Scientist: The starting design is an antibody Fv against a phosphomevalonate dehydratase small subunit-like domain-containing protein from Thermoprotei.

Target: MVIKYRIRTIVEGDVEGKGLVINQAVSFLGDLDPKNGVLLGKYLVKDLILFIPYGKGSTVGSYVIYGLKKYGNSPKAIVMSSADAVTITGCILADIPLFDGLPIEFFKKERMIERVRIKDNICEVFE

Starting design: VH: QVQLQESGPGLVKPSETLSLTCSISGVSDEISLDSWIRQSPGKGLEWIGYILDDVFPNYNPSLKSRLTISVDTSKNQFSLKITSVTAADTAVYYCASLIIEGNEPVFYWGQGTPVTVSS VL: EIVLTQSPATLSVSPGGRASLSCRASQSIDDDLSWYQQKPGQAPRLVIYGDSNRATDISPRFSGSRSGTDFNLTISRMQSGDFAVYFCQQYYQNPLTFGQGTKLEIK

This is the structural model for those sequences.
């Protein structure tokens, strides 16, 4: 079953891969270990399309996101309900594709998605 | 262990450019925000700005129009320039580095260098 | 910009006594607050980060706490090396800002 969502592009990039949906706001300073690529102490984010409802916390979090690129642990993209300034800045610095505009209901349940494709302001979710 | 040391002239004439250099050692491949902070006589500490690697500066809006922070990675140095200085720029100038080790920021400070703006 | 207001400006404490220093932020900054110690002629030295975590080699006599936007640094069993100026500093939002300092002096 495929569901198509219209999204807004903030940092460009066509991507396809597995998705990981996080059901809570992320404070990147503290919640993300960029050197090991671990989110929330348990998820390896490298090469995933990462769905986070929104980011929060210190502006230092933008440089933690940049660290994903520096250490070779970047996700393929980040997709949000509403992108915050920390995430926007970090993704620009790290050249990580960034999108928002997903309904908040999308993030109600933490889960893996076997296939996601993002192109032309459309996020296709195969689950 | 991270060490920082400031260098530069201790006396600058009004309307001229203040120019300082920080030598940094003991940093491996961690993420580093190379920073300048000053302390005026009888006043508190004021953040001037920082730069991520050699590319992304962020400046205190109160000083932004007169500031340049730059990095020379080949020499492990970063620098501060403040143009059109006045007596209000008289301070002790510190270089500092915010290094993100794991999920924790760790600040390392230089020893400080006094700069006087006077004719 | 986030204003940090420290009180008192000066605190007199006898050797062996206990000091409590206050820092109030003008808005929520979560736990993104550090405390620095500065002695005459020296650079600031990190004492506390993340409102309550002691920096490396800092005595357990130093402790930090938070209630909302009110932050406290407590120093027990004051020793001669603890008499200095203390600054709070927030790293939640640019521009980074410091409190004006509390001078901790011998009574």
């Amino acid at each position: 079953m495929v569901i198509k969502y219209r999204i807004r592009t903030i940092v460009e990039g066509d991507v396809e891969g597995k998705g990981l949906v996080i059901n809570q706001a992320v404070s990147f300073l503290g919640d993300l270990d960029p050197k090991n690529g671990v989110l929330l102490g348990k998820y390896l984010v490298k090469d995933l399309i990462l769905f986070i409802p929104y980011g929060k916390g210190s502006t230092v979090g933008s440089y933690v996101i940049y660290g994903l690129k520096k250490y070779g642990n970047s996700p393929k993209a980040i997709v949000m309900s509403s992108a915050d300034a920390v995430t926007i800045t970090g993704c620009i610095l790290a050249d990580i594709p960034l999108f928002d505009g997903l309904p908040i209901e999308f993030f109600k349940k933490e889960r893996m998605i076997e296939r996601v494709r993002i192109k032309d302001n459309i996020c296709e979710v195969f689950e | 262990q991270v060490q920082l040391q400031e260098s530069g002239p201790g006396l600058v004439k009004p309307s001229e450019t203040l120019s300082l250099t920080c030598s940094i050692s003991g940093v491996s491949d961690e993420i580093s925000l190379d920073s300048w902070i000053r302390q005026s006589p009888g006043k508190g500490l004021e953040w001037i700005g920082y730069i991520l690697d050699d590319v992304f500066p962020n400046y205190n809006p109160s000083l932004k129009s007169r500031l340049t922070i730059s990095v020379d990675t080949s020499k492990n140095q970063f620098s501060l320039k403040i143009t059109s200085v006045t007596a209000a720029d008289t301070a002790v100038y510190y270089c500092a580095s915010l290094i993100i080790e794991g999920n924790e920021p760790v600040f390392y400070w230089g020893q400080g260098t006094p700069v006087t703006v006077s004719s | 910009e986030i204003v940090l207001t420290q009180s008192p400006a000066t605190l007199s404490v006898s050797p062996g006594g206990r000091a409590s220093l206050s820092c109030r932020a003008s808005q929520s900054i979560d736990d993104d607050l550090s405390w620095y110690q500065q002695k005459p002629g020296q650079a600031p030295r990190l004492v506390i980060y993340g409102d309550s975590n002691r920096a490396t080699d800092i005595s357990p006599r130093f402790s930090g706490s938070r209630s909302g936007t009110d932050f406290n640094l407590t120093i027990s069993r004051m020793q001669s090396g603890d008499f200095a100026v203390y600054f709070c500093q927030q790293y939640y939002q640019n521009p980074l800002t410091f409190g004006q300092g509390t001078k901790l002096e011998i009574k």

How does it sit?

Colleague: All structures and outcomes here come from computation, not experiment. Numbering is sequential along each chain; residues marked heavy or light are the antibody's, and the rest are the target's. The heavy loops cover a helical face bearing Val60, Tyr63, Tyr66 and Tyr71 and reach the loop from Leu29 to Lys35. Light Tyr91 and light Tyr92 hydrogen-bond through their backbones to Ser58 and Thr59.

Scientist: What about heavy E30I+I100Y?

Colleague: Heavy Glu30 salt-bridges Lys35, and heavy Ile100 rests on Val60 and Val64. The modelled interface deteriorates sharply. The tyrosine reaches Leu29, Pro34 and Tyr63, but the new isoleucine only grazes Tyr71. Losing the charge pair may outweigh the added packing.

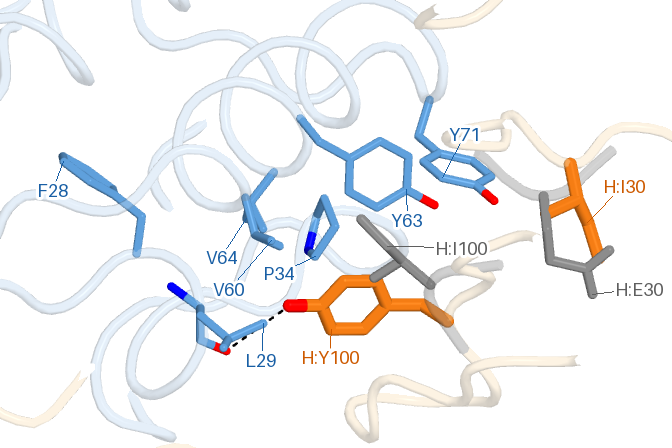
Heavy E30I+I100Y, with old side chains gray, new ones orange and target residues, including Leu29, Tyr63 and Tyr71, blue. In every panel, a dashed line is a polar contact in that particular model; the discussion ignores those that don't recur across predictions.

Scientist: And heavy L33V+Y50I?

Colleague: Both original residues touch Tyr63, and heavy Tyr50 also hydrogen-bonds to it. The modelled interface deteriorates. The smaller replacements still reach Tyr63, but that bond disappears, which may contribute.

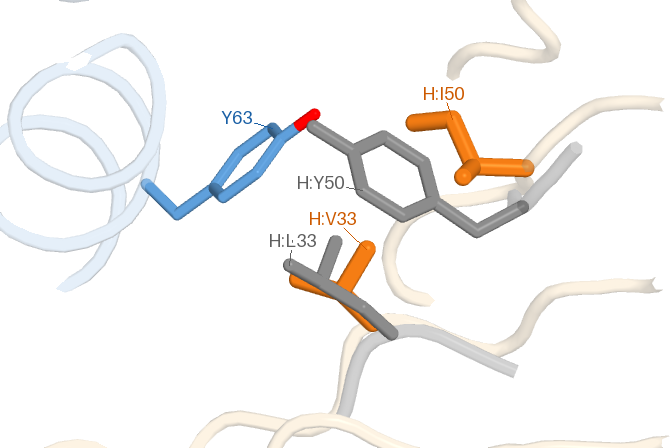
Heavy L33V+Y50I beside target Tyr63.

Scientist: What does light Y92F+Q93D do?

Colleague: Light Tyr92 lies against Gly57, while light Gln93 brushes Thr59. The modelled interface improves, and both edits carry forward. Phenylalanine keeps the backbone bond and adds contact with Ser58, perhaps fitting this loop more snugly; aspartate stays peripheral.

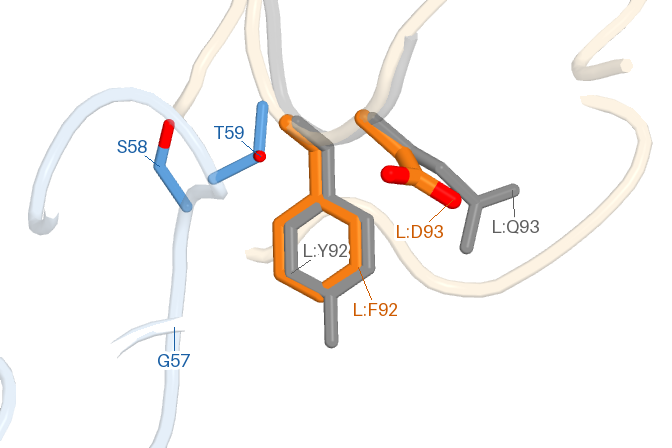
Light Y92F+Q93D with target Gly57, Ser58 and Thr59.

Scientist: How about heavy I31Y+L33F?

Colleague: In the best design so far, heavy Ile31 touches Tyr63, Gly67 and Tyr71, and heavy Leu33 touches Tyr63. This variant's modelled interface deteriorates greatly. Both rings find new contacts, but heavy Ile100 leaves Val60 and Val64, suggesting that their bulk displaces a neighbor.

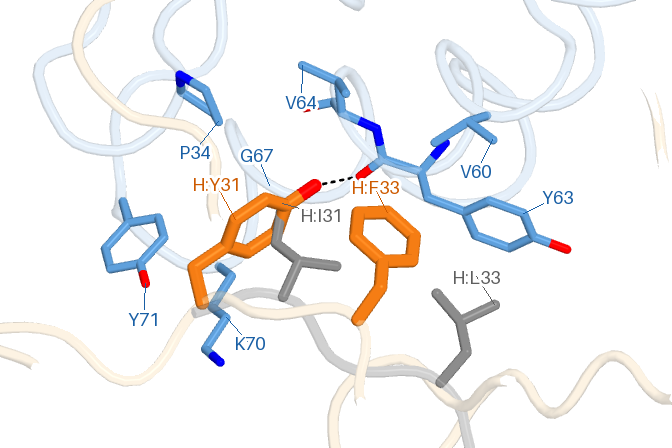
Heavy I31Y+L33F near target Val60, Tyr63 and Tyr71.

Scientist: And heavy E30F+I100F with light F92R?

Colleague: Heavy Glu30 pairs with Lys35, heavy Ile100 meets Val60, Tyr63 and Val64, and light Phe92 covers Gly57 and Ser58. The modelled interface deteriorates severely. Heavy Phe100 adds Leu29 and the arginine bonds to Gly57's backbone, but these gains may not repay the lost Lys35 pairing and Ser58 packing.

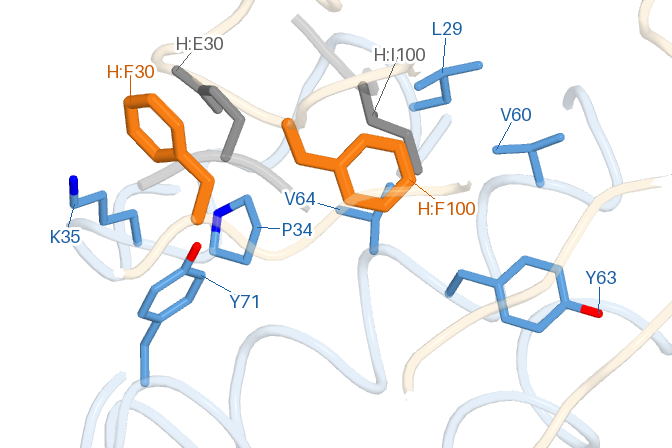
Heavy E30F+I100F near target Lys35 and Val64, with the old binder laid onto the new pose.

Scientist: What happens with heavy D53Y + light Y91S?

Colleague: Heavy Asp53 hydrogen-bonds to Tyr66, and light Tyr91 leans on Leu29. The modelled interface deteriorates steeply. Serine bonds to Ser58 but gives up Leu29, and the new tyrosine hardly meets Tyr66. Either loss could matter.

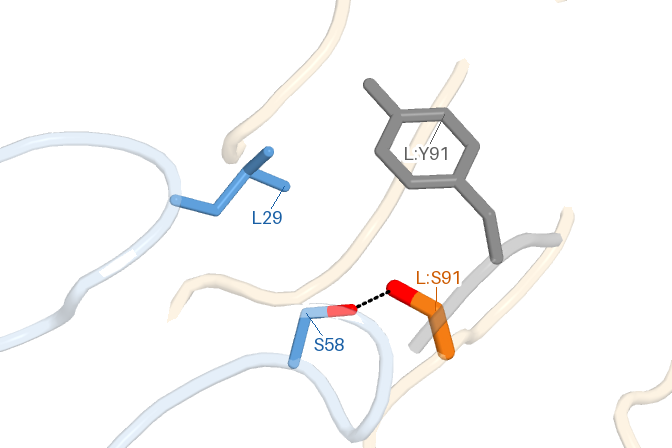
Light Y91S with target Leu29 and Ser58.

Scientist: Heavy I31V + light D32W?

Colleague: Heavy Ile31 spans Tyr63, Gly67 and Tyr71; light Asp32 skims Leu29 and Ser58. Here the modelled interface deteriorates. Tryptophan covers Leu29, Gly57 and Ser58, but valine retains only Tyr71, so it may be too short.

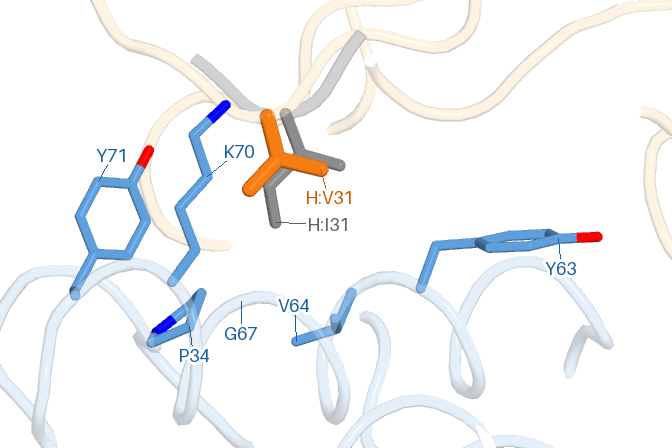
Heavy I31V beside target Tyr63, Gly67 and Tyr71.

Scientist: What of heavy I31L+L33R+D53S?

Colleague: Heavy Ile31 and heavy Leu33 share Tyr63, while heavy Asp53 bonds to Tyr66. The modelled interface deteriorates greatly. The new leucine meets Tyr63 and Tyr66, arginine turns to Thr59, and serine loses the Tyr66 bond. A charge beside the hydrophobic helical face is plausibly costly.

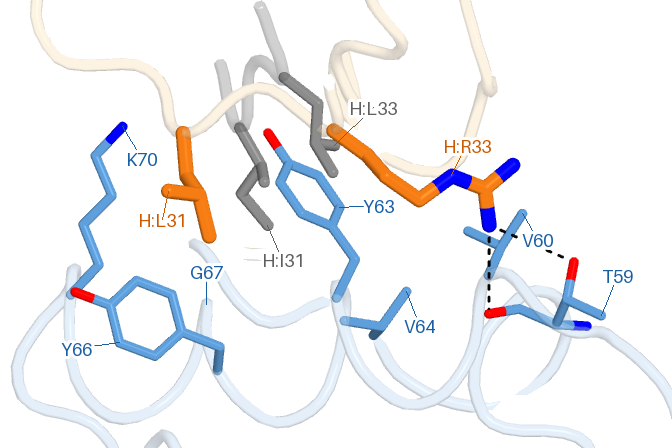
Heavy I31L+L33R near target Thr59, Tyr63 and Tyr66.

Scientist: And heavy I31L+N103T with light D32V?

Colleague: Heavy Ile31 lies along the helix, heavy Asn103 touches Leu29, and light Asp32 makes only glancing contact. The modelled interface improves, making this the best design so far. Leucine reaches Pro34, Gly67 and Tyr71; threonine settles on Gly30, Leu32 and Asp33; valine covers Gly57 and Ser58. Less polar side chains may suit these loops, though no edit can be credited alone.

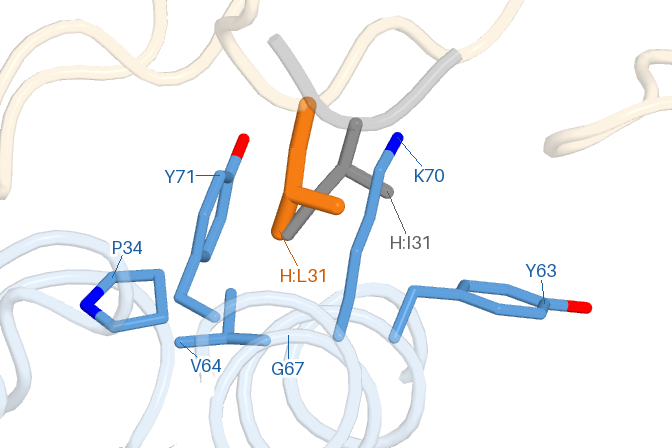
Heavy I31L with target Pro34, Gly67 and Tyr71.

Scientist: How does heavy D29W+Y50T+L52N fare?

Colleague: Heavy Asp29 now holds the Lys35 salt bridge, heavy Tyr50 touches Tyr63, and heavy Leu52 spans Tyr63 and Tyr66. The modelled interface deteriorates sharply. Tryptophan rests on Tyr71, threonine loses steady contact, and asparagine keeps only Tyr63. Both the charge pair and the tyrosine packing are probably missed.

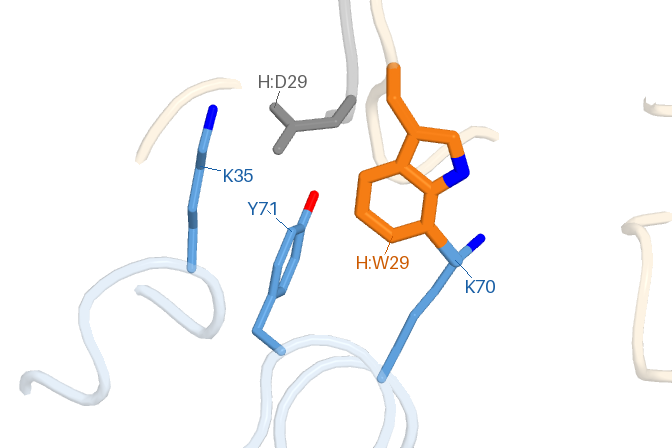
Heavy D29W near target Lys35, Lys70 and Tyr71.

Scientist: What about heavy D29N with light Y91H+D93L?

Colleague: Heavy Asp29 pairs with Lys35, light Tyr91 covers Leu29 and Ser58, and light Asp93 grazes Thr59. The modelled interface deteriorates. Histidine bonds to Ser58 but leaves Leu29, and neutral asparagine forfeits the salt bridge, both plausible costs. Leucine remains marginal.

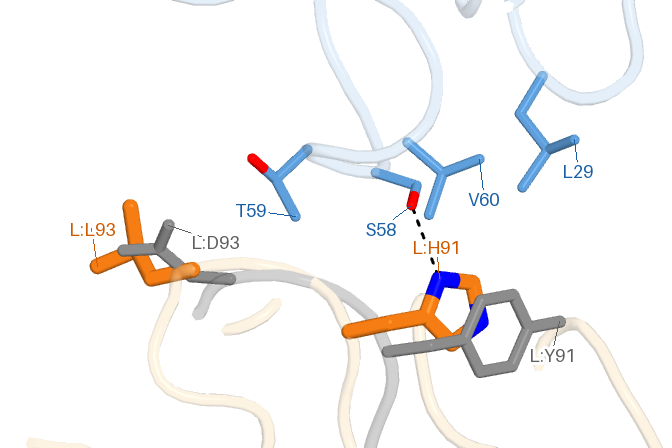
Light Y91H+D93L with target Leu29, Ser58 and Thr59.

Scientist: And heavy Y50R+I100M?

Colleague: Heavy Tyr50 sits against Tyr63; heavy Ile100 now just brushes Leu29 and Pro34. With these edits the modelled interface deteriorates. Arginine keeps Tyr63 and bonds to Thr59, while methionine meets Leu29 and Val64, so the contacts don't explain the result.

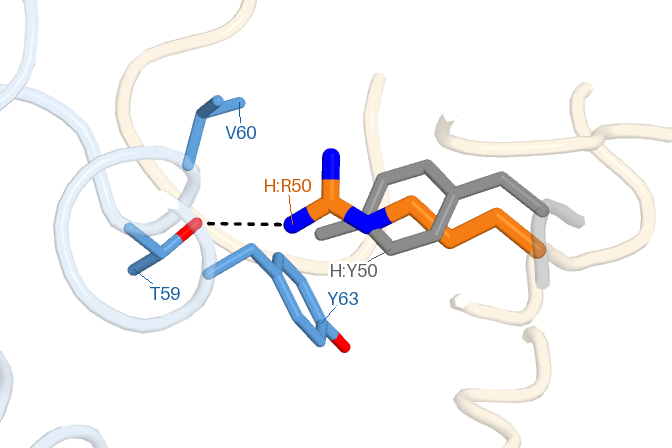
Heavy Y50R beside target Thr59, Val60 and Tyr63.

Scientist: Heavy D29G+Y50S+I100T?

Colleague: The original residues respectively pair with Lys35, touch Tyr63, and skim Leu29 and Pro34. The modelled interface deteriorates severely. None of the smaller replacements makes firm contact, and losing the salt bridge and aromatic packing together likely hurts.

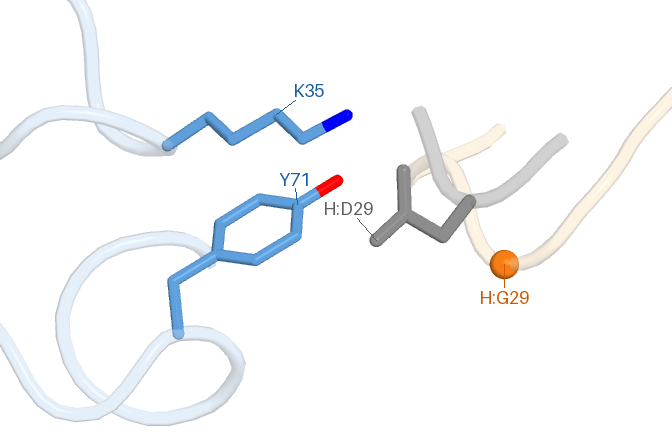
Heavy D29G with target Lys35 and Tyr71.

Scientist: What does heavy L31V+T103G do?

Colleague: Heavy Leu31 touches Pro34, Gly67 and Tyr71, and heavy Thr103 lies on Gly30, Leu32 and Asp33. The modelled interface deteriorates. Valine meets only Lys70 and Tyr71, and glycine has no lasting contact, which probably loosens the hold on the target's loop.

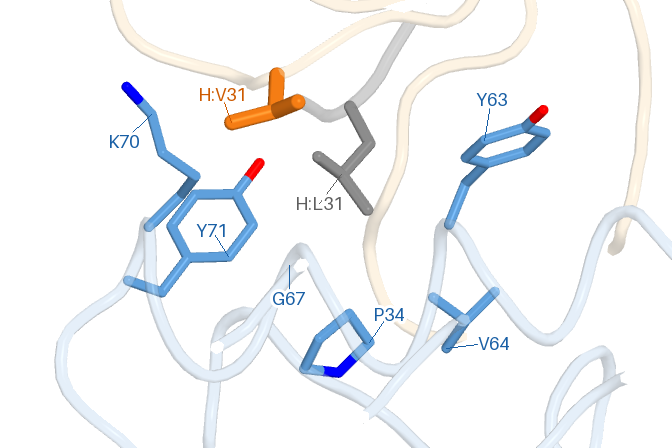
Heavy L31V near target Pro34, Lys70 and Tyr71.

Scientist: How about heavy L52V + light L96W?

Colleague: Heavy Leu52 touches Tyr63 and Tyr66, whereas light Leu96 has no steady partner. The modelled interface improves, and both edits are kept. Valine retains both tyrosines and tryptophan reaches Val60. The larger ring may fill a hydrophobic gap, though heavy Phe56 also gains Tyr63 and neither edit is isolated.

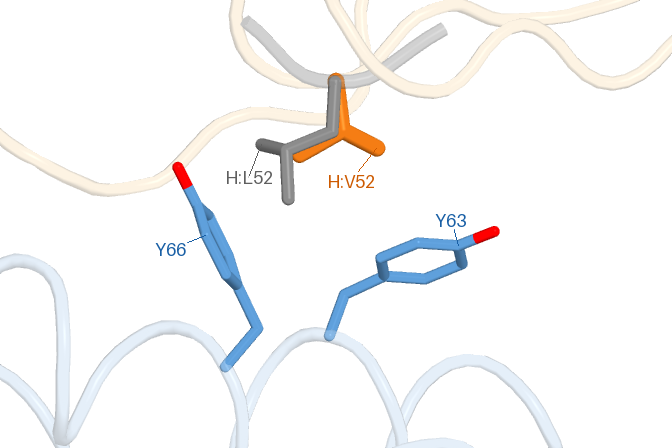
Heavy L52V with target Tyr63 and Tyr66.

Scientist: And heavy E30N+G102R?

Colleague: Heavy Glu30 now only grazes Lys35 and Tyr71, and heavy Gly102 skims the loop around Asp33. The modelled interface is essentially unchanged, so neither edit is kept. Asparagine bonds to Lys35 and arginine touches Asp33, perhaps too peripherally to matter.

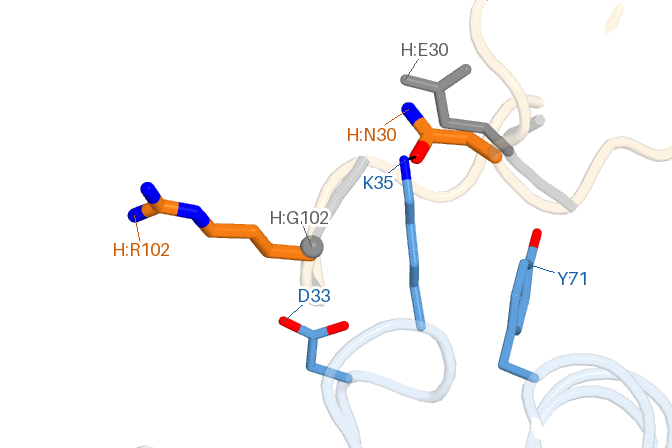
Heavy E30N+G102R near target Asp33, Lys35 and Tyr71.

Scientist: Which design is best overall?

Colleague: The one carrying heavy I31L+L52V+N103T and light D32V+Y92F+Q93D+L96W. Its modelled interface improves greatly on the start and is predicted with confidence.

Final design: VH: QVQLQESGPGLVKPSETLSLTCSISGVSDELSLDSWIRQSPGKGLEWIGYIVDDVFPNYNPSLKSRLTISVDTSKNQFSLKITSVTAADTAVYYCASLIIEGTEPVFYWGQGTPVTVSS VL: EIVLTQSPATLSVSPGGRASLSCRASQSIDDVLSWYQQKPGQAPRLVIYGDSNRATDISPRFSGSRSGTDFNLTISRMQSGDFAVYFCQQYFDNPWTFGQGTKLEIK

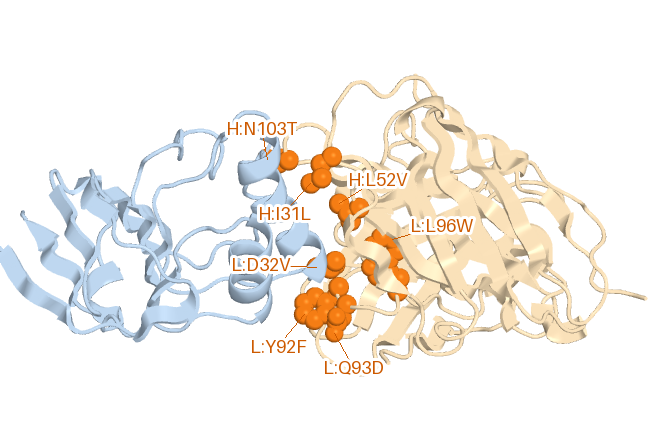
The final complex, with target pale blue, binder pale orange and side chains that differ from the start as orange spheres.

Scientist: So what does this target want from a binder?

Colleague: The edits come in groups, so preferences at single positions are inferences. The predictions favor hydrophobic cover for the helical face: aromatics at heavy 50 and 56 against Tyr63, a compact aliphatic at heavy 52, leucines at heavy 31 and 33, and tryptophan at light 96 against Val60. They favor aspartates at heavy 29 and 53, pairing with Lys35 and Lys70. Along the target's loops, they favor threonine at heavy 103, valine at light 32, and aromatics at light 91 and 92, whose backbones bond to Ser58 and Thr59.

They disfavor variants that replace heavy Tyr50, shorten heavy 31 to valine, put bulk or charge at heavy 33, remove the charge at heavy 29 or 53, or take light 91 off Leu29. Extra contacts alone do not reliably improve the modelled interface.